The target is barstar (barnase inhibitor) from Janibacter.

Target sequence: MGLYVKYNVGVAGLIAVADIAFPELMEVDGLVFIKARYAGFSQKTLDDWRERLGDDGAALARVVNNFVVWDELDVDGDGDDISDVMAAEFIAECWRARAAADFPDRNIVVEVVDQYGPTVVMYEPNV

Starting minibinder sequence: QVQELIVQALETYEMLKATVARAQEYEAAGEENSEIGRMLAKRIGQLADRFESLFLSLFSQFFNN

Co-folded model of the target and the binder:
Amino acid sequence: MGLYVKYNVGVAGLIAVADIAFPELMEVDGLVFIKARYAGFSQKTLDDWRERLGDDGAALARVVNNFVVWDELDVDGDGDDISDVMAAEFIAECWRARAAADFPDRNIVVEVVDQYGPTVVMYEPNV
Amino acid sequence: QVQELIVQALETYEMLKATVARAQEYEAAGEENSEIGRMLAKRIGQLADRFESLFLSLFSQFFNN
């Protein structure tokens, strides 16, 4: 009783965190995407990005496969940059484990970049 | 090590999802109170507890340093 009540998270909250950390991946046209994020783009939006990016699949993957800590976690601008960076690094390590489990023969890169604060991106270079 | 805990958490999450999917099949068949249906429900609780424990260990190691 005590620890579960203290977290106030429950099984549903645990699954929500797991879906952020270990998202389902898919392959479309040889590129690896986070399924929920790819599905969130209209075909028009995807076509517009493809036009802007040309044949740069790594760039398209970065557009789709990103987690902007300031946008995704409800941060009221309290500015604890260390905690935000640590959250991004945690998610990045989880994404690396997911990608390695699902695509062990691919060179999938996950990195934290400074893009409106800490941002996790996932892509394959030179694709 | 943090990496080992992440891998264990991922593996536990995958087992939890698979066990939930199996339990849902038994529920759809009206078999949730069968011996296997009850075993699946107990296993879900065990896996959820294990995942939470791994997640707490990750927080302790990743964020408190």
């Amino acid at each position: 009783m005590g620890l579960y009540v203290k977290y106030n998270v429950g099984v549903a909250g645990l699954i929500a965190v797991a879906d952020i950390a270990f998202p389902e991946l898919m392959e479309v046209d040889g590129l690896v995407f986070i399924k929920a994020r790819y599905a969130g783009f209209s075909q028009k939006t995807l076509d517009d990005w493809r036009e802007r990016l040309g044949d740069d699949g790594a760039a398209l993957a970065r557009v789709v496969n990103n987690f902007v800590v300031w946008d995704e976690l409800d941060v009221d601008g309290d500015g604890d940059d260390i905690s935000d960076v640590m959250a991004a690094e945690f998610i990045a390590e989880c994404w690396r484990a997911r990608a390695a489990a699902d695509f062990p023969d691919r060179n999938i890169v996950v990195e934290v970049v400074d893009q409106y604060g800490p941002t996790v991106v996932m892509y394959e270079p030179n694709v | 090590q943090v990496q080992e805990l992440i891998v264990q958490a991922l593996e536990t999450y995958e087992m939890l999802k698979a066990t939930v999917a199996r339990a849902q099949e038994y529920e759809a068949a009206g078999e949730e109170n069968s011996e296997i249906g009850r075993m699946l429900a107990k296993r879900i609780g065990q896996l959820a507890d294990r995942f939470e424990s791994l997640f707490l260990s990750l927080f302790s190691q990743f964020f408190n340093n």

All structures and binding effects described here are predicted by computation, and none is measured in an experiment.

The first round puts methionine in place of the binder's Tyr13, and the variant is predicted to bind worse than the starting design, which remains the reference for comparison. From helix 1, the tyrosine lies against the target's Ala18 and Phe22 and hydrogen bonds to its Asp19. The methionine variant cannot be placed reliably on the target, so its contacts offer no explanation.

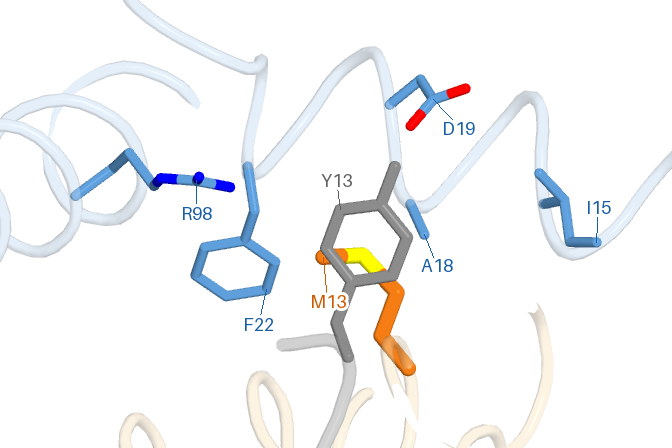
Methionine in place of Tyr13 near the target's Ala18, Asp19 and Phe22, with the old side chain gray, the new one orange and target residues blue. Throughout, dashed lines are the polar contacts of just the one model drawn; the text goes by what most predictions agree on, which may be fewer bonds.

Alanine in place of Leu58, on binder helix 2, comes out far ahead in the prediction. Both side chains touch the target's Phe90, but with alanine present, the binder's Ile6 reaches that ring too. A methyl group may leave room for a closer fit that leucine obstructs. This variant becomes the reference.

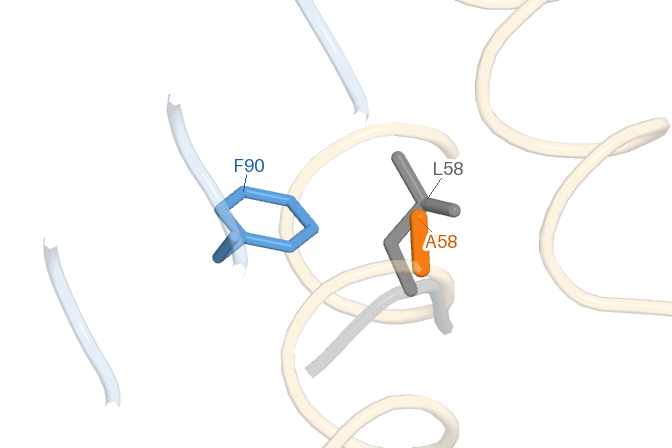
Alanine in place of Leu58 beside the target's Phe90, with the old binder overlaid on the new pose.

With phenylalanine in place of Ala23, predicted binding is essentially unchanged. Neither residue at this helix 1 position makes lasting contact with the target, so the added ring apparently has no partner. The reference keeps its alanine.

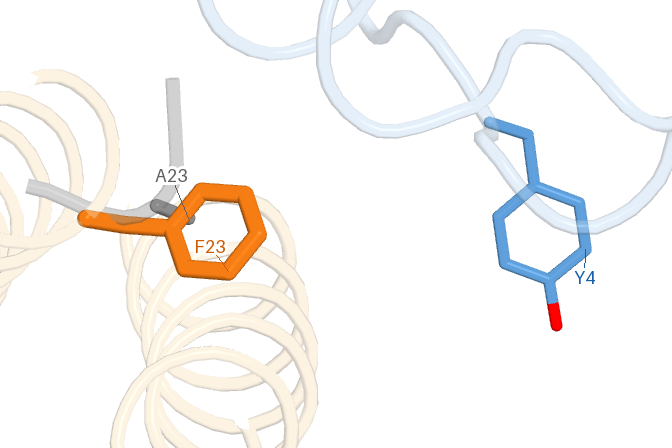
Phenylalanine in place of Ala23, shown with the target's Tyr4.

The next round combines isoleucine in place of Phe55, tyrosine in place of Phe59 and leucine in place of Phe63, all on helix 2. The variant draws level in the prediction and is not retained. Isoleucine keeps the target's Phe22 and Phe90 but gives up Val17 and Ala21, while binder positions 59 and 63 still meet the target's Phe90 and Met86, respectively. The binder's Phe62 trades the target's Glu93 for Met86. This face seems to tolerate some reshaping while it stays largely nonpolar.

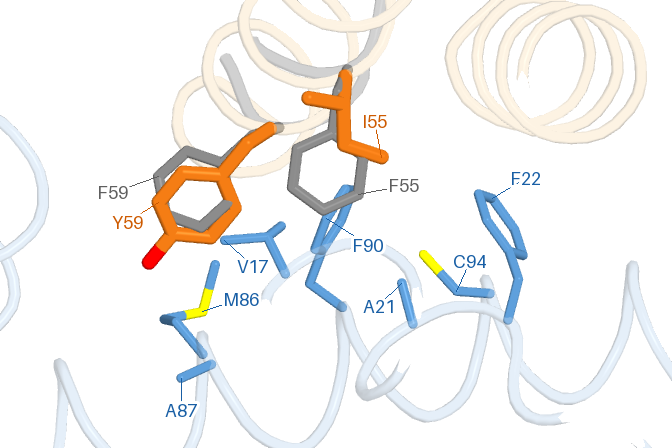
Isoleucine in place of Phe55 and tyrosine in place of Phe59, with the target's Val17, Ala21, Phe22 and Phe90.

Aspartate in place of Tyr13 makes no appreciable difference to predicted binding, and the reference stands. Of the tyrosine's target partners, only Ala18 remains. The binder shifts, and its Lys17 moves away from the target's similarly charged Arg98 to form a salt bridge with the target's Asp19. That more favorable pairing may offset the lost ring contact and hydrogen bond.

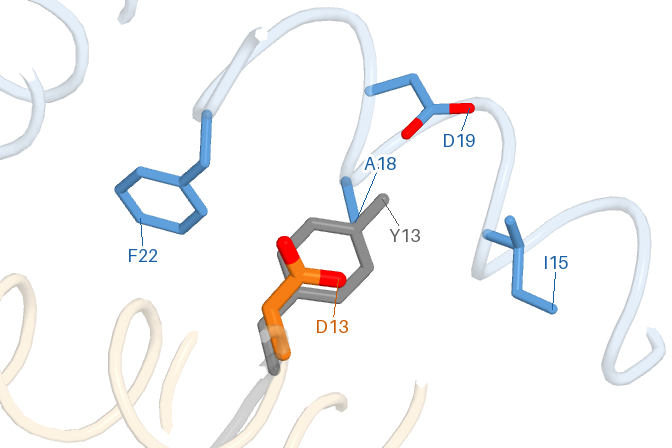
Aspartate in place of Tyr13, with the target's Ile15, Ala18, Asp19 and Phe22.

Serine in place of Gln1, aspartate in place of Glu14 and phenylalanine in place of Ala23 are together predicted to stabilize the complex, and all three enter the reference. Binder positions 1, at the chain's tip, and 23 have no persistent target partner before or after. On helix 1, Asp14 preserves the salt bridge to the target's Arg98 with a side chain one carbon shorter. A less flexible acid might form that pair at lower cost, but the round does not isolate it; only Phe23 has been tried alone, without effect.

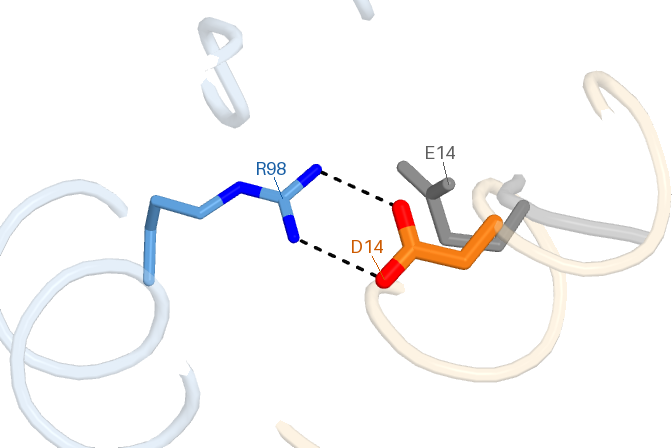
Aspartate in place of Glu14, beside the target's Arg98.

Phenylalanine in place of Tyr13 leaves the prediction about where it was. Removing the hydroxyl removes the hydrogen bond to the target's Asp19, although the ring rests against that residue and the target's Ile15, Ala18 and Phe22. The binder's Lys17 again pairs with Asp19, and its Leu16 and Ile44 reach the target's Ile15 and Val11, while its Phe55 loses the target's Val17. The tyrosine's hydrogen bond thus appears replaceable, though the substitution is not adopted.

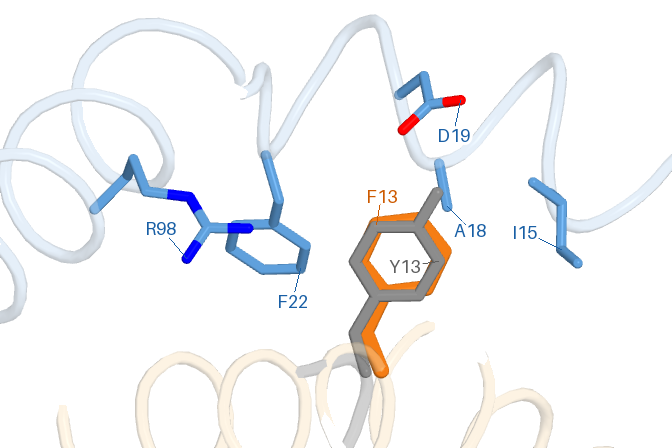
Phenylalanine in place of Tyr13, among the target's Ile15, Ala18, Asp19 and Phe22.

A variant with valine in place of Ile6, histidine in place of Leu16 and asparagine in place of Phe62 comes out behind in the prediction and is set aside. On helix 1, valine retains the target's Phe22, Glu93 and Cys94 but no longer reaches Phe90, and position 16 has no stable contact either way. On helix 2, asparagine keeps the target's Phe90, loses Glu89 and hydrogen bonds to the backbone of Met86. Thinner nonpolar cover around Phe90 is a plausible cause, but the binder also shifts, and no single substitution can be blamed.

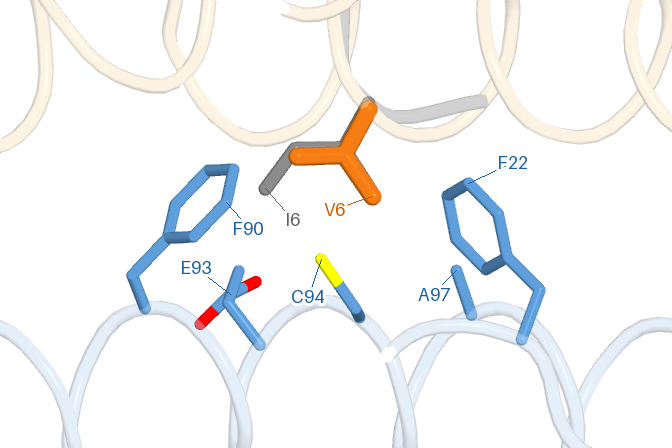
Valine in place of Ile6, with the target's Phe22, Phe90, Glu93 and Cys94.

Methionine in place of Phe62 is predicted to bind about as well as the reference, which is kept. It preserves contact with the target's Glu89 and Phe90 and adds Glu93, while the binder's Phe63 also reaches Phe90. A flexible nonpolar chain seems able to do the ring's work here.

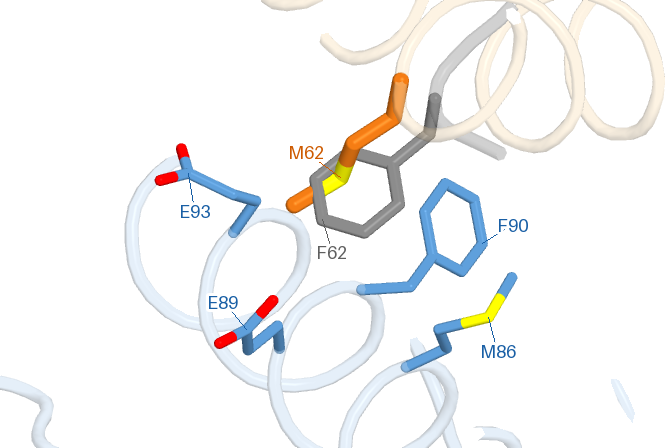
Methionine in place of Phe62, with the target's Met86, Glu89, Phe90 and Glu93.

Arginine in place of Phe51 is predicted to destabilize the complex severely. The phenylalanine extends from helix 2 onto a nonpolar patch formed by the target's Leu14, Ala18 and Phe22, whereas arginine merely grazes Ile15 and Ala18. The binder's Ile6 also loses the target's Glu93. The patch probably offers a charged group little in return for shedding water, and Phe51 stays.

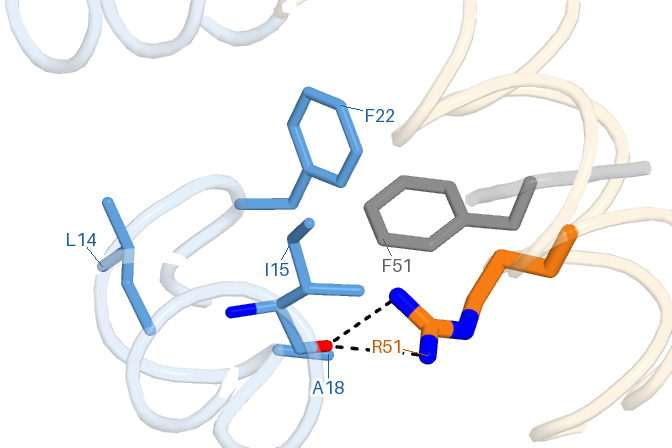
Arginine in place of Phe51, with the target's Leu14, Ile15, Ala18 and Phe22.

The prediction is indifferent to alanine in place of Asp49. This helix 2 position has no sustained contact with the target in either form, suggesting that its charge matters little to recognition. The reference is unchanged.

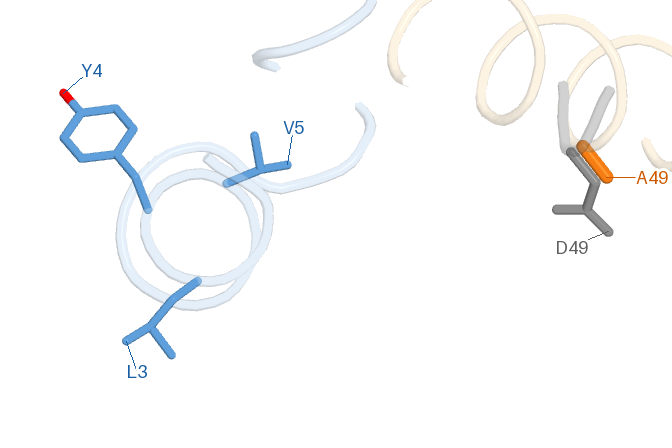
Alanine in place of Asp49, shown with the target's Leu3, Tyr4 and Val5.

With tyrosine in place of Ile6, phenylalanine in place of Leu10 and histidine in place of Glu52, the design is predicted to bind worse. Tyr6 keeps all of isoleucine's target partners and adds Ala97. One turn along helix 1, Phe10 exchanges the target's Ala97 for Ala101, and on helix 2, His52 gains the target's Leu14. The binder's Tyr13, however, loses the target's Phe22. The larger rings may disturb the fit even as they touch more residues, though the contacts do not settle the cause. None of the three is kept.

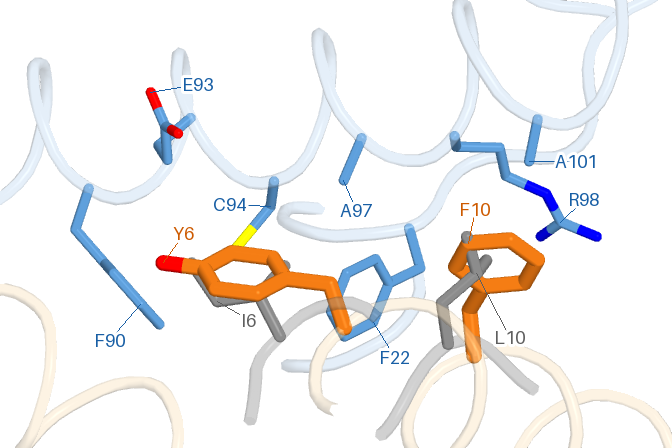
Tyrosine in place of Ile6 and phenylalanine in place of Leu10, with the target's Phe22, Phe90, Ala97, Arg98 and Ala101.

Histidine in place of Leu10, phenylalanine in place of Leu16 and aspartate in place of Glu52 together fall far behind in the prediction and are dropped. Leu10 spans the target's Phe22, Ala97 and Arg98, of which histidine holds only Phe22. Phe16 gains the target's Ile15, Asp52 only brushes its Leu14, and the binder's Tyr13 again loses Phe22. A polar ring may be a poor replacement for leucine here, but the other substitutions could share responsibility.

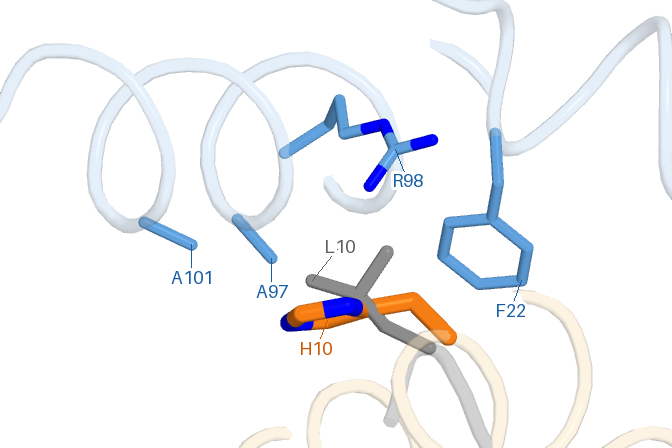
Histidine in place of Leu10, with the target's Phe22, Ala97, Arg98 and Ala101.

For aspartate in place of Phe55, predicted binding is far worse, and the reference stands. The ring lies among the target's Val17, Ala21, Phe22 and Phe90, while aspartate makes only glancing contact with Phe90. Since the smaller isoleucine is tolerated in an earlier combination, the likely problem is a charge in nonpolar surroundings together with the near-total loss of packing.

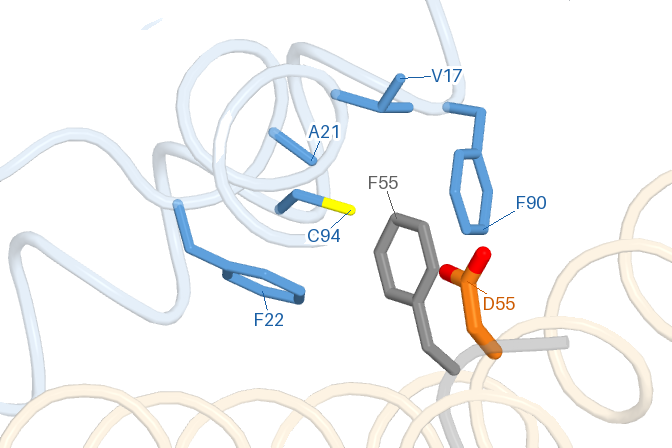
Aspartate in place of Phe55, with the target's Val17, Ala21, Phe22 and Phe90.

Leucine in place of Phe59 comes out even in the prediction and is not carried forward. Either side chain leans on the target's Phe90, and the binder's Glu52 picks up a contact with the target's Leu14. Position 59 does not appear to need an aromatic ring.

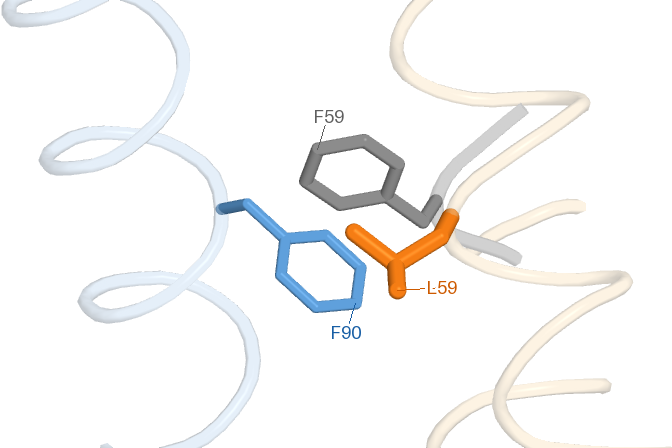
Leucine in place of Phe59, beside the target's Phe90.

Lysine in place of Ile6 is predicted to destabilize the complex greatly, so isoleucine remains. It sits among the target's Phe22, Phe90, Glu93 and Cys94. The lysine variant yields no dependable bound arrangement, so the reason can only be inferred from the old contacts: burying a charge beside two aromatic rings is probably costly, even with a glutamate nearby.

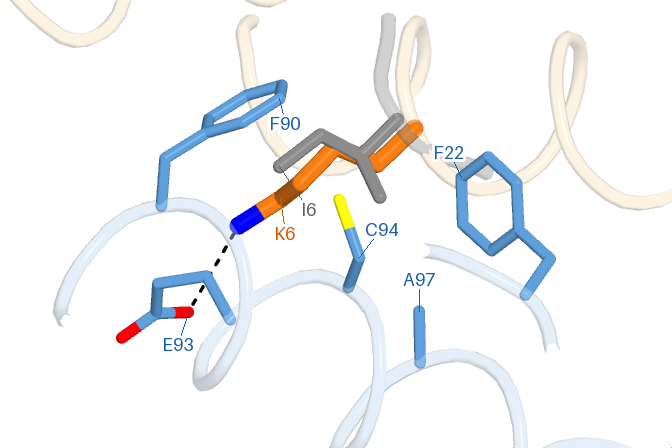
Lysine in place of Ile6, with the target's Phe22, Phe90, Glu93 and Cys94.

A round with lysine in place of Leu10 comes out behind in the prediction. The long side chain keeps the target's Phe22, Ala97 and Arg98 and even adds Ala101, but it brings a positive charge close to Arg98. Repulsion may outweigh the preserved packing, although the binder's Lys17 moves away from that same arginine. The reference keeps Leu10.

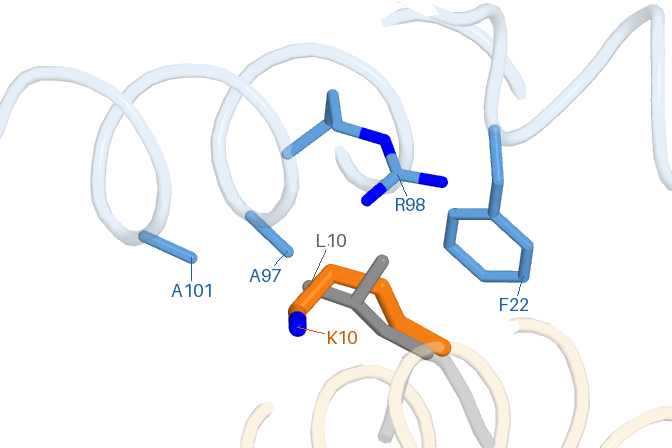
Lysine in place of Leu10, with the target's Phe22, Ala97, Arg98 and Ala101.

Combining histidine in place of Leu10, tryptophan in place of Phe55 and leucine in place of Phe63 gives a design predicted to bind far worse, and it is set aside. The binder shifts, and His10 loses the target's Ala97 while gaining a hydrogen bond to its Arg98. Trp55 and Leu63 keep their predecessors' partners. Both variants containing His10 fare very poorly, which casts suspicion on it, but it is never tested alone and tryptophan's bulk could contribute.

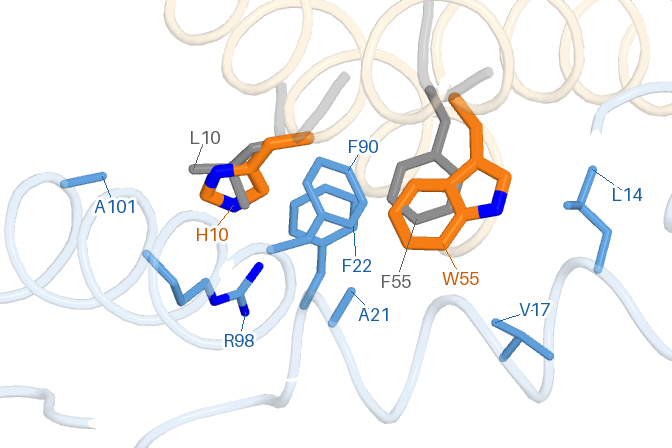
Tryptophan in place of Phe55 and histidine in place of Leu10, with the target's Val17, Ala21, Phe22, Phe90 and Arg98.

Alanine in place of Tyr13 is predicted to bind better and becomes the reference. Alanine scarcely reaches the target's Ala18 and Phe22, but the binder settles into a different position. Its Leu16 meets the target's Ile15, and its Lys17 forms both a salt bridge with the target's Asp19 and a hydrogen bond to the backbone of Phe22. The salt bridge alone is unlikely to explain the gain, since it also appears with aspartate or phenylalanine at position 13. The small side chain may instead let its neighbors fit better as a group.

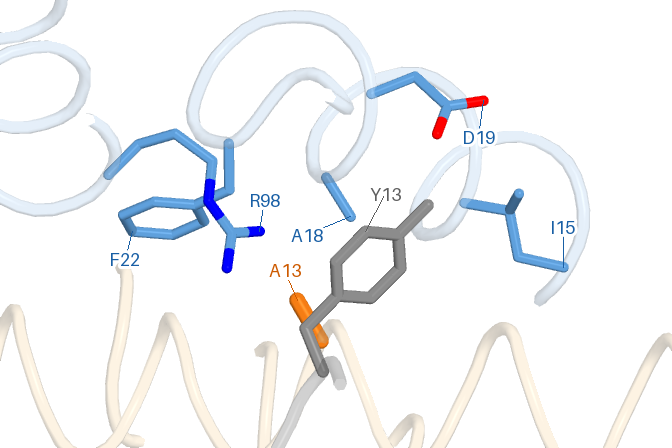
Alanine in place of Tyr13, with the target's Ile15, Ala18, Asp19 and Phe22.

This design is the best of the series and comes out far ahead of the start in the prediction, with a confidently modelled interface. It carries Ser1, Ala13, Asp14, Phe23 and Ala58.

Final sequence: SVQELIVQALETADMLKATVARFQEYEAAGEENSEIGRMLAKRIGQLADRFESLFLSAFSQFFNN

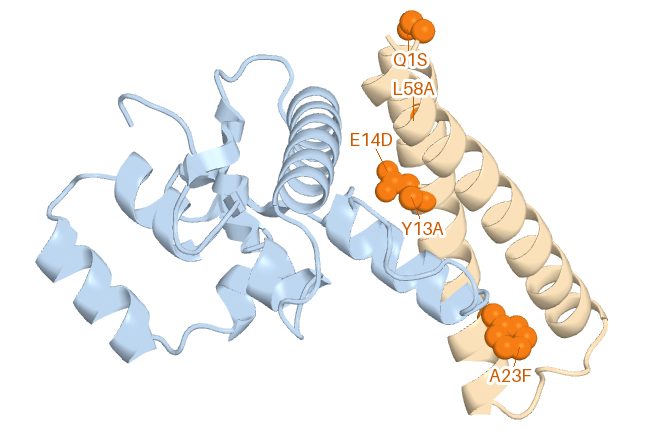
The whole final complex, with the target pale blue, the binder pale orange and side chains that differ from the start as orange spheres.

Against this target, the predictions favor a nonpolar binder face that covers the target's Phe22 and Phe90. Ile6 and Leu10 supply medium-sized aliphatic side chains from helix 1, while Phe51 and Phe55 supply broad hydrophobic surfaces from helix 2. Binder positions 59, 62 and 63 extend the cover around the target's Phe90 and Met86 and accept other largely nonpolar residues. Alanine is favored at binder positions 58 and 13, where leaving room appears to help neighboring residues engage. The favored charge pairs join the binder's Asp14 to the target's Arg98 and the binder's Lys17 to the target's Asp19.

The predictions disfavor charge within the nonpolar face, namely lysine at binder position 6 or 10, arginine at 51 and aspartate at 55. On the less certain evidence of combined substitutions, they also disfavor histidine at 10, large rings at 6 and 10 together, and valine at 6 alongside asparagine at 62.